Reading a nanobody interface with TerB

The target is tellurite resistance protein TerB from Sphingomonadales: MAEPEYERILSQLKLALLSDCACKDVLSDAEKEARDAGLSGADIDAALGERSFDVRTAAILDLGCAIRNDDSAALDSAMRRALALGLTAEELDFFTGFVLEFRGLTRL

The starting nanobody, numbered sequentially along its chain, is: QLQLVESGGGLVQAGGSMRLSCAASRNIDLYRVGWHRQAPGKQRELVAKILADVTLYADSVKGRFTISRDNTKNTVYLQMNSLKVEDTAVYYCAAFISSGSETYWGQGTQVTVSS

Predicted starting complex, target first:
């Protein structure tokens, strides 16, 4: 997965993870970062709804939201789906690691 | 607070097998759990880690070591096959907790592989 693709996926992941909070300053910064990474307004709107037009990105968002929600059944389901879509163990480790660190920085 | 206790280490001949266990004091379903090792004079290195059904291995152990977990026992295992002298190290269990970005470590268990 190329570095610009990672940037776009991470930007969408941040938006999805923040979609359930009333944190306007943090959300505004995340939206600007997404635009700087080349995402359209439609991409941003979808990510705020915890969705993506790309199926692999959507699976990563589901993974992140399962971790955010402390939902182990959803995490198991999202992992199986992501593996079936061809995401590698290395890619999944990277994105889950990001979610775990992001959650730690923002929950408090 | 999470406590991790490793067991199963000891002396084994090269080519042999050994299983390490990491027992957690509470549920670890949402935790990334891993095994690390530190050989004399070397930095601690990741051996294997697991979250849900996803596992990742260091290249040096792929195909020989298997990480698994039993959530009903709050325990993570490391099955080590085809052991080499180079696998000699203290093996540590670690769990990463998202709240506060803390890593909890066990006390370690010695694995010695003799030729």

All structures here are computed, and every binding outcome is predicted from them rather than measured.

Q: The binder's Ser98, in CDR3, rests against target Leu100. Could you check whether Ser98→Gly gives TerB a stronger partner than the starting design, our first incumbent?

A: No, a far weaker one is predicted. No reliable pose emerges, perhaps because glycine makes the loop too flexible.

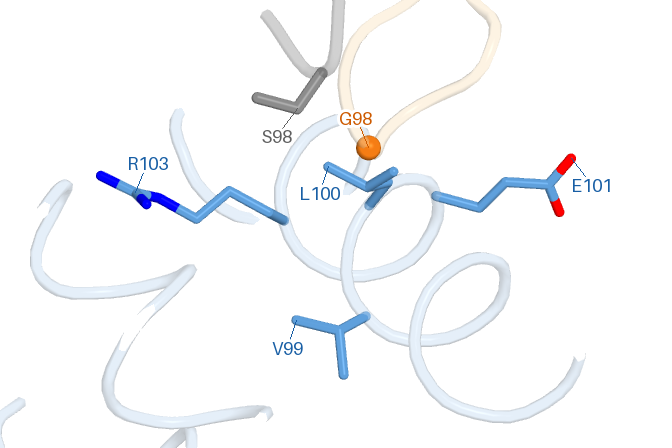
Ser98→Gly laid onto the incumbent's pose, with the old side chain gray, the new residue orange and target Val99, Leu100, Glu101 and Arg103 blue. Only one of the repeated predictions is pictured each time, with dashes for its possible hydrogen bonds; a bond that most other predictions lack is treated as absent in the text.

Q: Arg32, in CDR1, forms a salt bridge with target Asp93 and hydrogen bonds to its backbone and to target Thr96. Does Arg32→Tyr improve recognition?

A: No, predicted recognition worsens sharply. The binder cannot be placed with confidence; a rigid, neutral ring may be a poor stand-in for flexible, charged arginine.

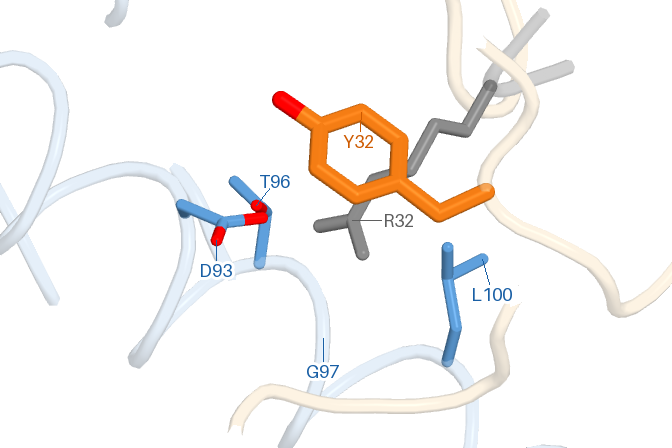
Arg32→Tyr beside target Asp93, Thr96 and Leu100.

Q: Phe96, in CDR3, has no consistent target contact. Imagine a binder differing only by Phe96→Tyr. How would its affinity compare?

A: Predicted affinity is comparable, so the incumbent stays. Tyrosine finds no steady partner either. Binder Leu30 gains target Leu75, while binder Arg32 loses both hydrogen bonds and Ser98 leaves target Leu100. The extra hydroxyl seems merely tolerated.

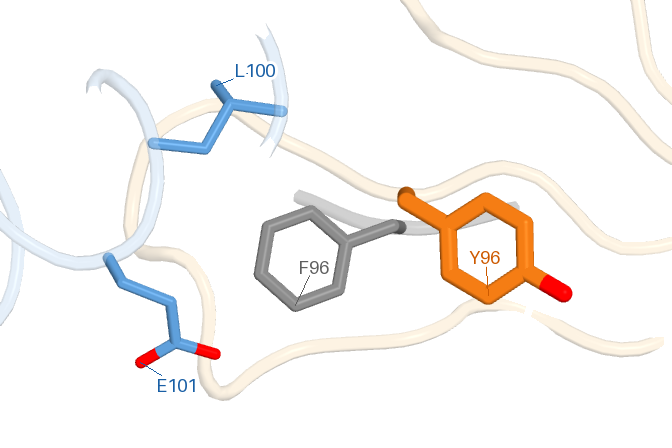
Phe96→Tyr beside target Leu100 and Glu101.

Q: Neighboring Ile97 also lacks a lasting target contact. Can you tell whether Ile97→Arg makes a stronger partner?

A: Yes, a far stronger one is predicted, and it becomes the incumbent. Arg97 forms a salt bridge with target Asp70, which likely outweighs both the nearby positive charge of target Arg103 and binder Ser98's lost contact with target Leu100.

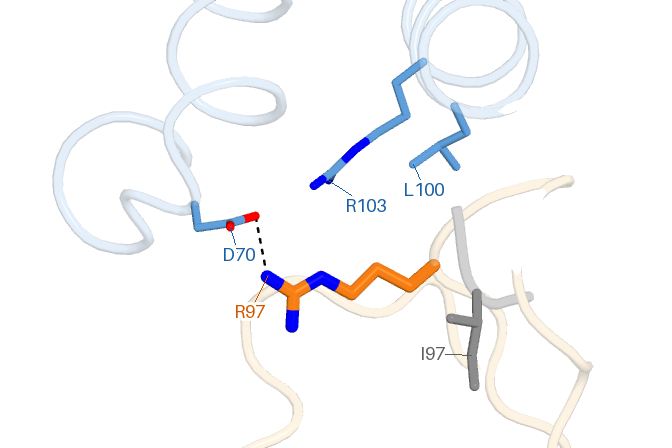
Ile97→Arg beside target Asp70, Leu100 and Arg103.

Q: Binder Ser98 now lies against target Arg103. Does Ser98→Met confer improved recognition?

A: No, predicted recognition is essentially unaffected, and serine stays. Methionine reaches target Ile67 and Leu100, and binder Ser99 hydrogen bonds to target Asp70, but binder Leu51 loses target Thr96. The gains and losses may cancel.

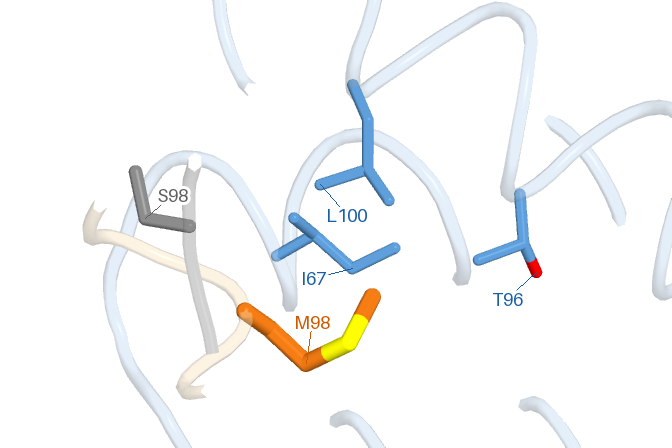
Ser98→Met beside target Ile67, Thr96 and Leu100, with the old binder laid onto the new pose.

Q: Binder Arg97 pairs with target Asp70, close to target Arg103. Picture a version carrying Arg97→Lys. How would its affinity compare?

A: Computed affinity is roughly unchanged, so arginine remains. Lysine keeps the salt bridge without the close approach to Arg103, suggesting that what matters is a positive charge reaching Asp70.

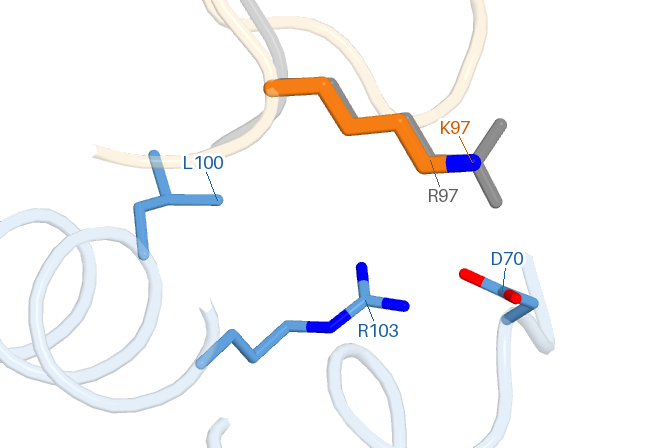
Arg97→Lys beside target Asp70, Leu100 and Arg103.

Q: Leu30, in CDR1, sits against target Asp70 and Ser72. Would Leu30→Phe give TerB a stronger partner?

A: No, a much weaker one is expected. The ring may fit less well than leucine, but without a dependable pose the contacts offer no explanation.

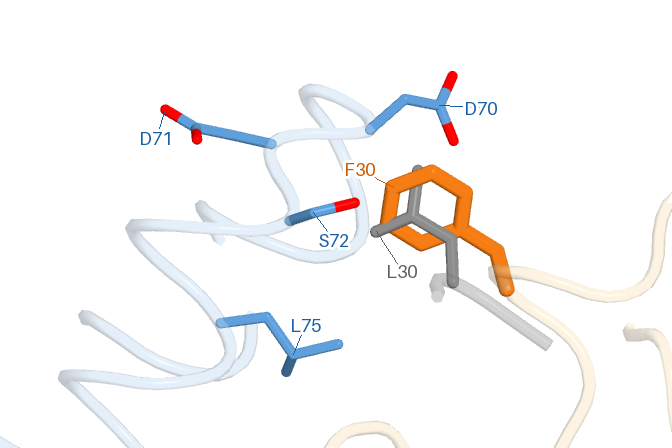
Leu30→Phe beside target Asp70, Asp71, Ser72 and Leu75.

Q: In the incumbent, binder Phe96 leans on target Leu100. Does Phe96→Ile improve recognition?

A: No, modelled recognition worsens greatly. Isoleucine instead meets the target's terminal Thr106, Arg107 and Leu108, and binder Ser98 gains target Ile67. Since tyrosine is tolerated earlier, this position probably needs an aromatic ring.

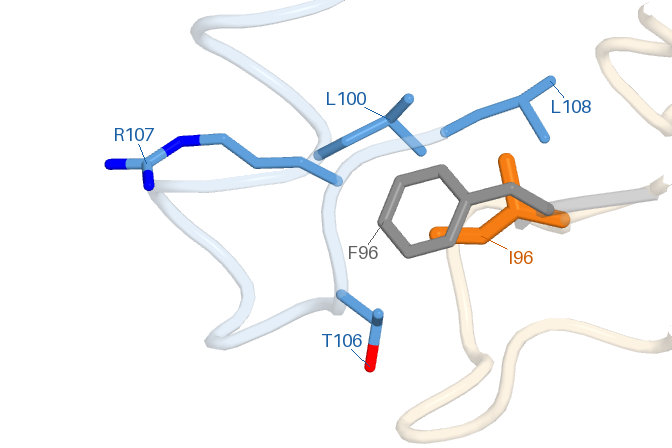
Phe96→Ile beside target Leu100, Thr106, Arg107 and Leu108.

Q: Leu56, in CDR2, touches target Ala89, Glu90 and Asp93. Suppose the only difference is Leu56→Ile. How would affinity compare?

A: Predicted affinity is higher, and the substitution is kept. Isoleucine touches the same three residues, while binder Asp29 leaves target Ser72 and binder Arg32 loses its salt bridge to target Asp93. These contacts do not explain the gain, though branching nearer the backbone might steady the binder locally.

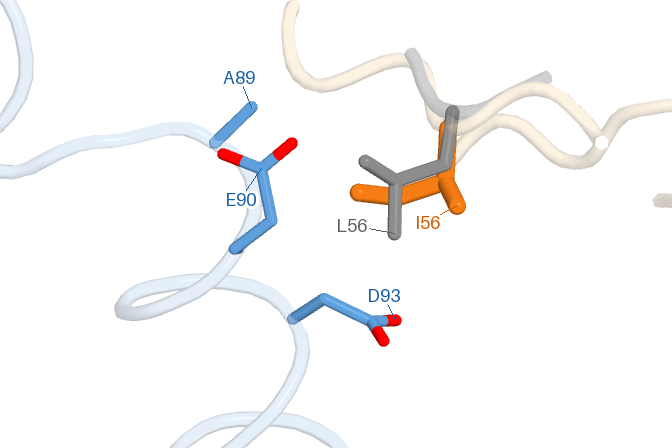
Leu56→Ile beside target Ala89, Glu90 and Asp93.

Q: Ala52, in CDR2, nestles against target Met79. Could you work out whether Ala52→Tyr makes a stronger partner?

A: No, the prediction is a far weaker one. No convincing arrangement is found, plausibly because a site suited to a methyl group has no room for a ring.

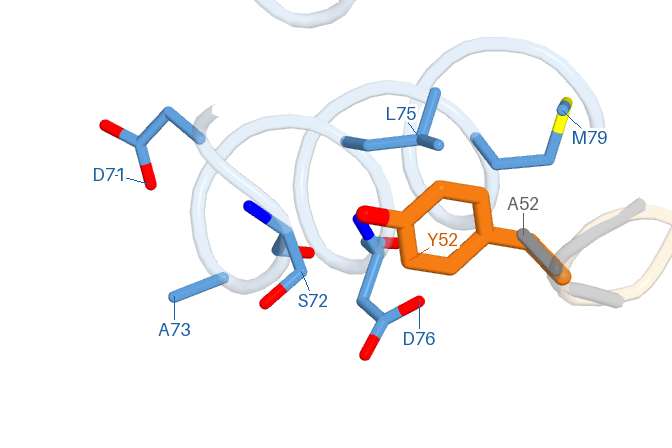
Ala52→Tyr laid onto the incumbent's pose, beside target Leu75, Asp76 and Met79.

Q: Binder Arg97 still bridges to target Asp70 near target Arg103. Does Arg97→His confer better recognition?

A: No, predicted recognition falls steeply. Histidine only grazes Asp70. Binder Ser99 loses its packing and backbone hydrogen bond with target Glu101, although binder Ser98 regains target Leu100. Shorter and mostly neutral, histidine probably cannot supply the ion pair that arginine and lysine do.

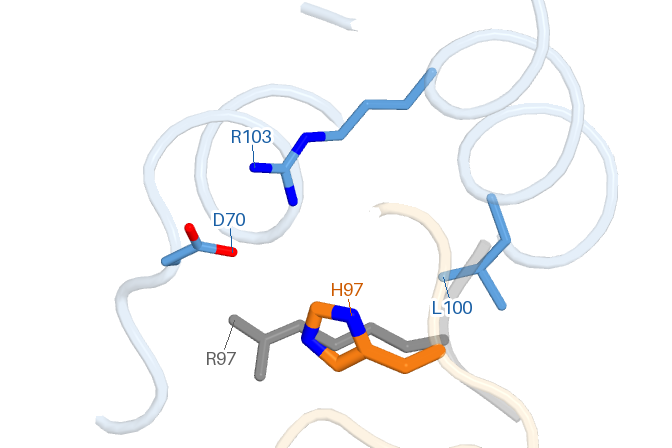
Arg97→His beside target Asp70, Leu100 and Arg103.

Q: Gly100, in CDR3, just brushes target Gly104. Imagine the incumbent with Gly100→Arg. How would its affinity compare?

A: Expected affinity is far lower. Arginine settles against Gly104 and binder Arg32 recovers its salt bridge to target Asp93, but binder Ser99 loses its hydrogen bond to the backbone of target Glu101. The loop may need a shape that glycine adopts more easily.

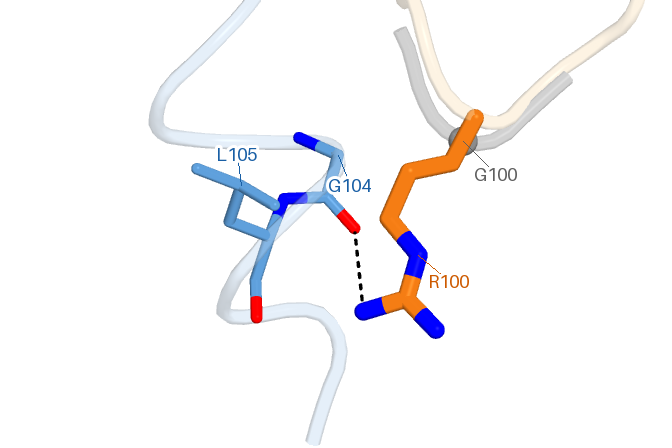
Gly100→Arg beside target Gly104 and Leu105.

Q: Val54, in CDR2, contacts target Met79, Leu83, Ala89 and Leu92. Could you check whether Val54→Leu gives TerB a stronger partner?

A: Yes, a stronger one is predicted, and it takes over as incumbent. Leucine keeps all those neighbors except Leu83, and binder Ile56 loses target Glu90. No new contact accounts for the gain; the longer side chain may fill this hydrophobic patch more snugly.

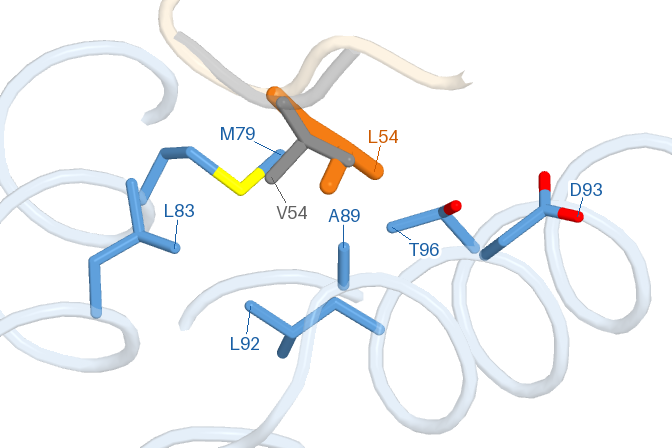
Val54→Leu beside target Met79, Leu83, Ala89 and Leu92.

Q: Asp53, in CDR2, lightly touches target Met79, Arg80 and Leu83. Does Asp53→Trp improve recognition?

A: No, computed recognition is far worse, and the pose is uncertain. Tryptophan may be too bulky, or aspartate may help by shaping the loop or complementing Arg80's charge.

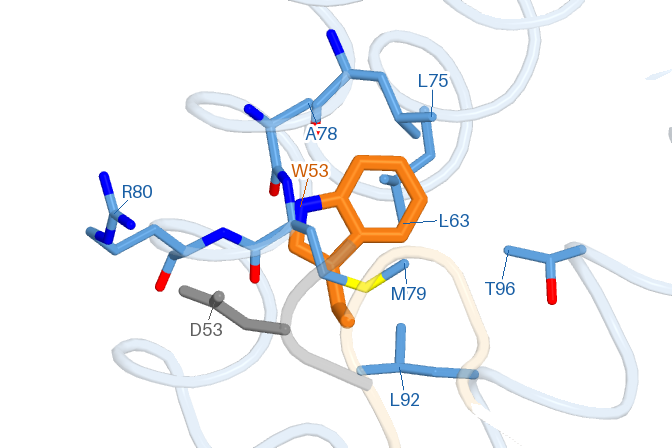
Asp53→Trp laid onto the incumbent's pose, beside target Leu75, Met79, Arg80 and Leu92.

Q: Binder Asp53 keeps those same faint contacts. Consider Asp53→Tyr instead. How would affinity compare?

A: Predicted affinity is much lower. The binder adopts a different pose, with tyrosine against target Ile67, Leu75, Thr96 and Leu100. Both aromatic substitutions suggest that a large ring here disrupts the incumbent's fit.

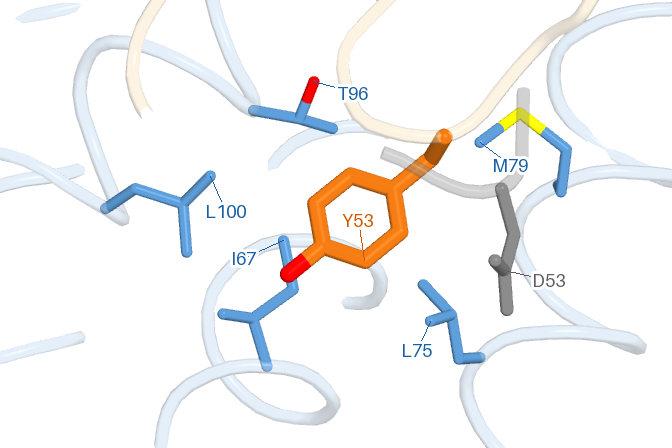
Asp53→Tyr beside target Ile67, Leu75, Thr96 and Leu100, with the old binder laid onto the new pose.

Q: Binder Leu30 still meets target Asp70 and Ser72. With Leu54 and Ile56 now in the binder, would Leu30→Phe make a stronger partner?

A: No, a weaker one is predicted, though the drop is smaller than before. Phenylalanine keeps both contacts, and binder Leu51 gains target Leu75. The contacts leave the loss unexplained, but leucine is favored in both backgrounds.

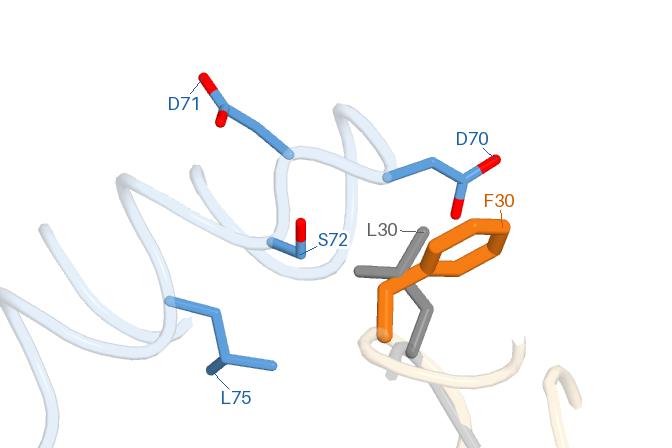
Leu30→Phe with target Asp70, Asp71, Ser72 and Leu75.

The best design overall carries Val54→Leu, Leu56→Ile and Ile97→Arg. Its interface is confidently modelled, and it is predicted to bind far better than the start.

Its sequence is: QLQLVESGGGLVQAGGSMRLSCAASRNIDLYRVGWHRQAPGKQRELVAKILADLTIYADSVKGRFTISRDNTKNTVYLQMNSLKVEDTAVYYCAAFRSSGSETYWGQGTQVTVSS

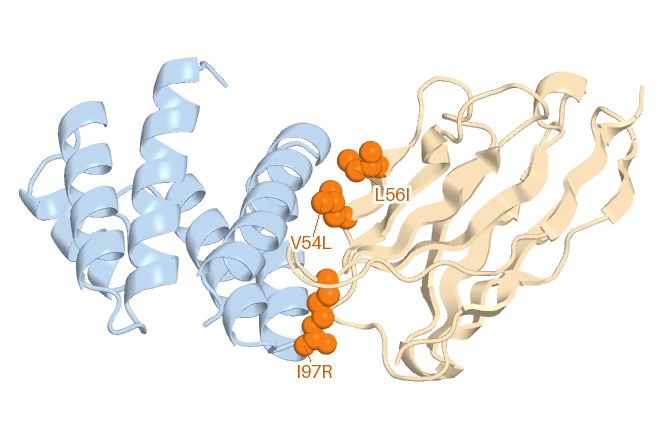
The final complex, with TerB pale blue, the binder pale orange and side chains that differ from the start as orange spheres.

The predictions favor a long, positive side chain at binder position 97, arginine or lysine, paired with target Asp70. Nearby, they favor an aromatic ring at 96 against target Leu100, and a CDR3 shape that lets Ser99 hydrogen bond with target Leu100 and Glu101. In CDR2 they favor aliphatic side chains on the target's helices: leucine at 54 against target Met79, Ala89 and Leu92, and isoleucine at 56 against target Ala89 and Asp93. Binder Leu51 and Ala52 also cover target Met79, and binder Lys49 pairs with target Asp93, though positions 49 and 51 are untested.

In the binder, the predictions argue against aromatic replacements for Leu30, Arg32, Ala52 or Asp53, and against isoleucine at 96, histidine at 97, glycine at 98 and arginine in place of Gly100.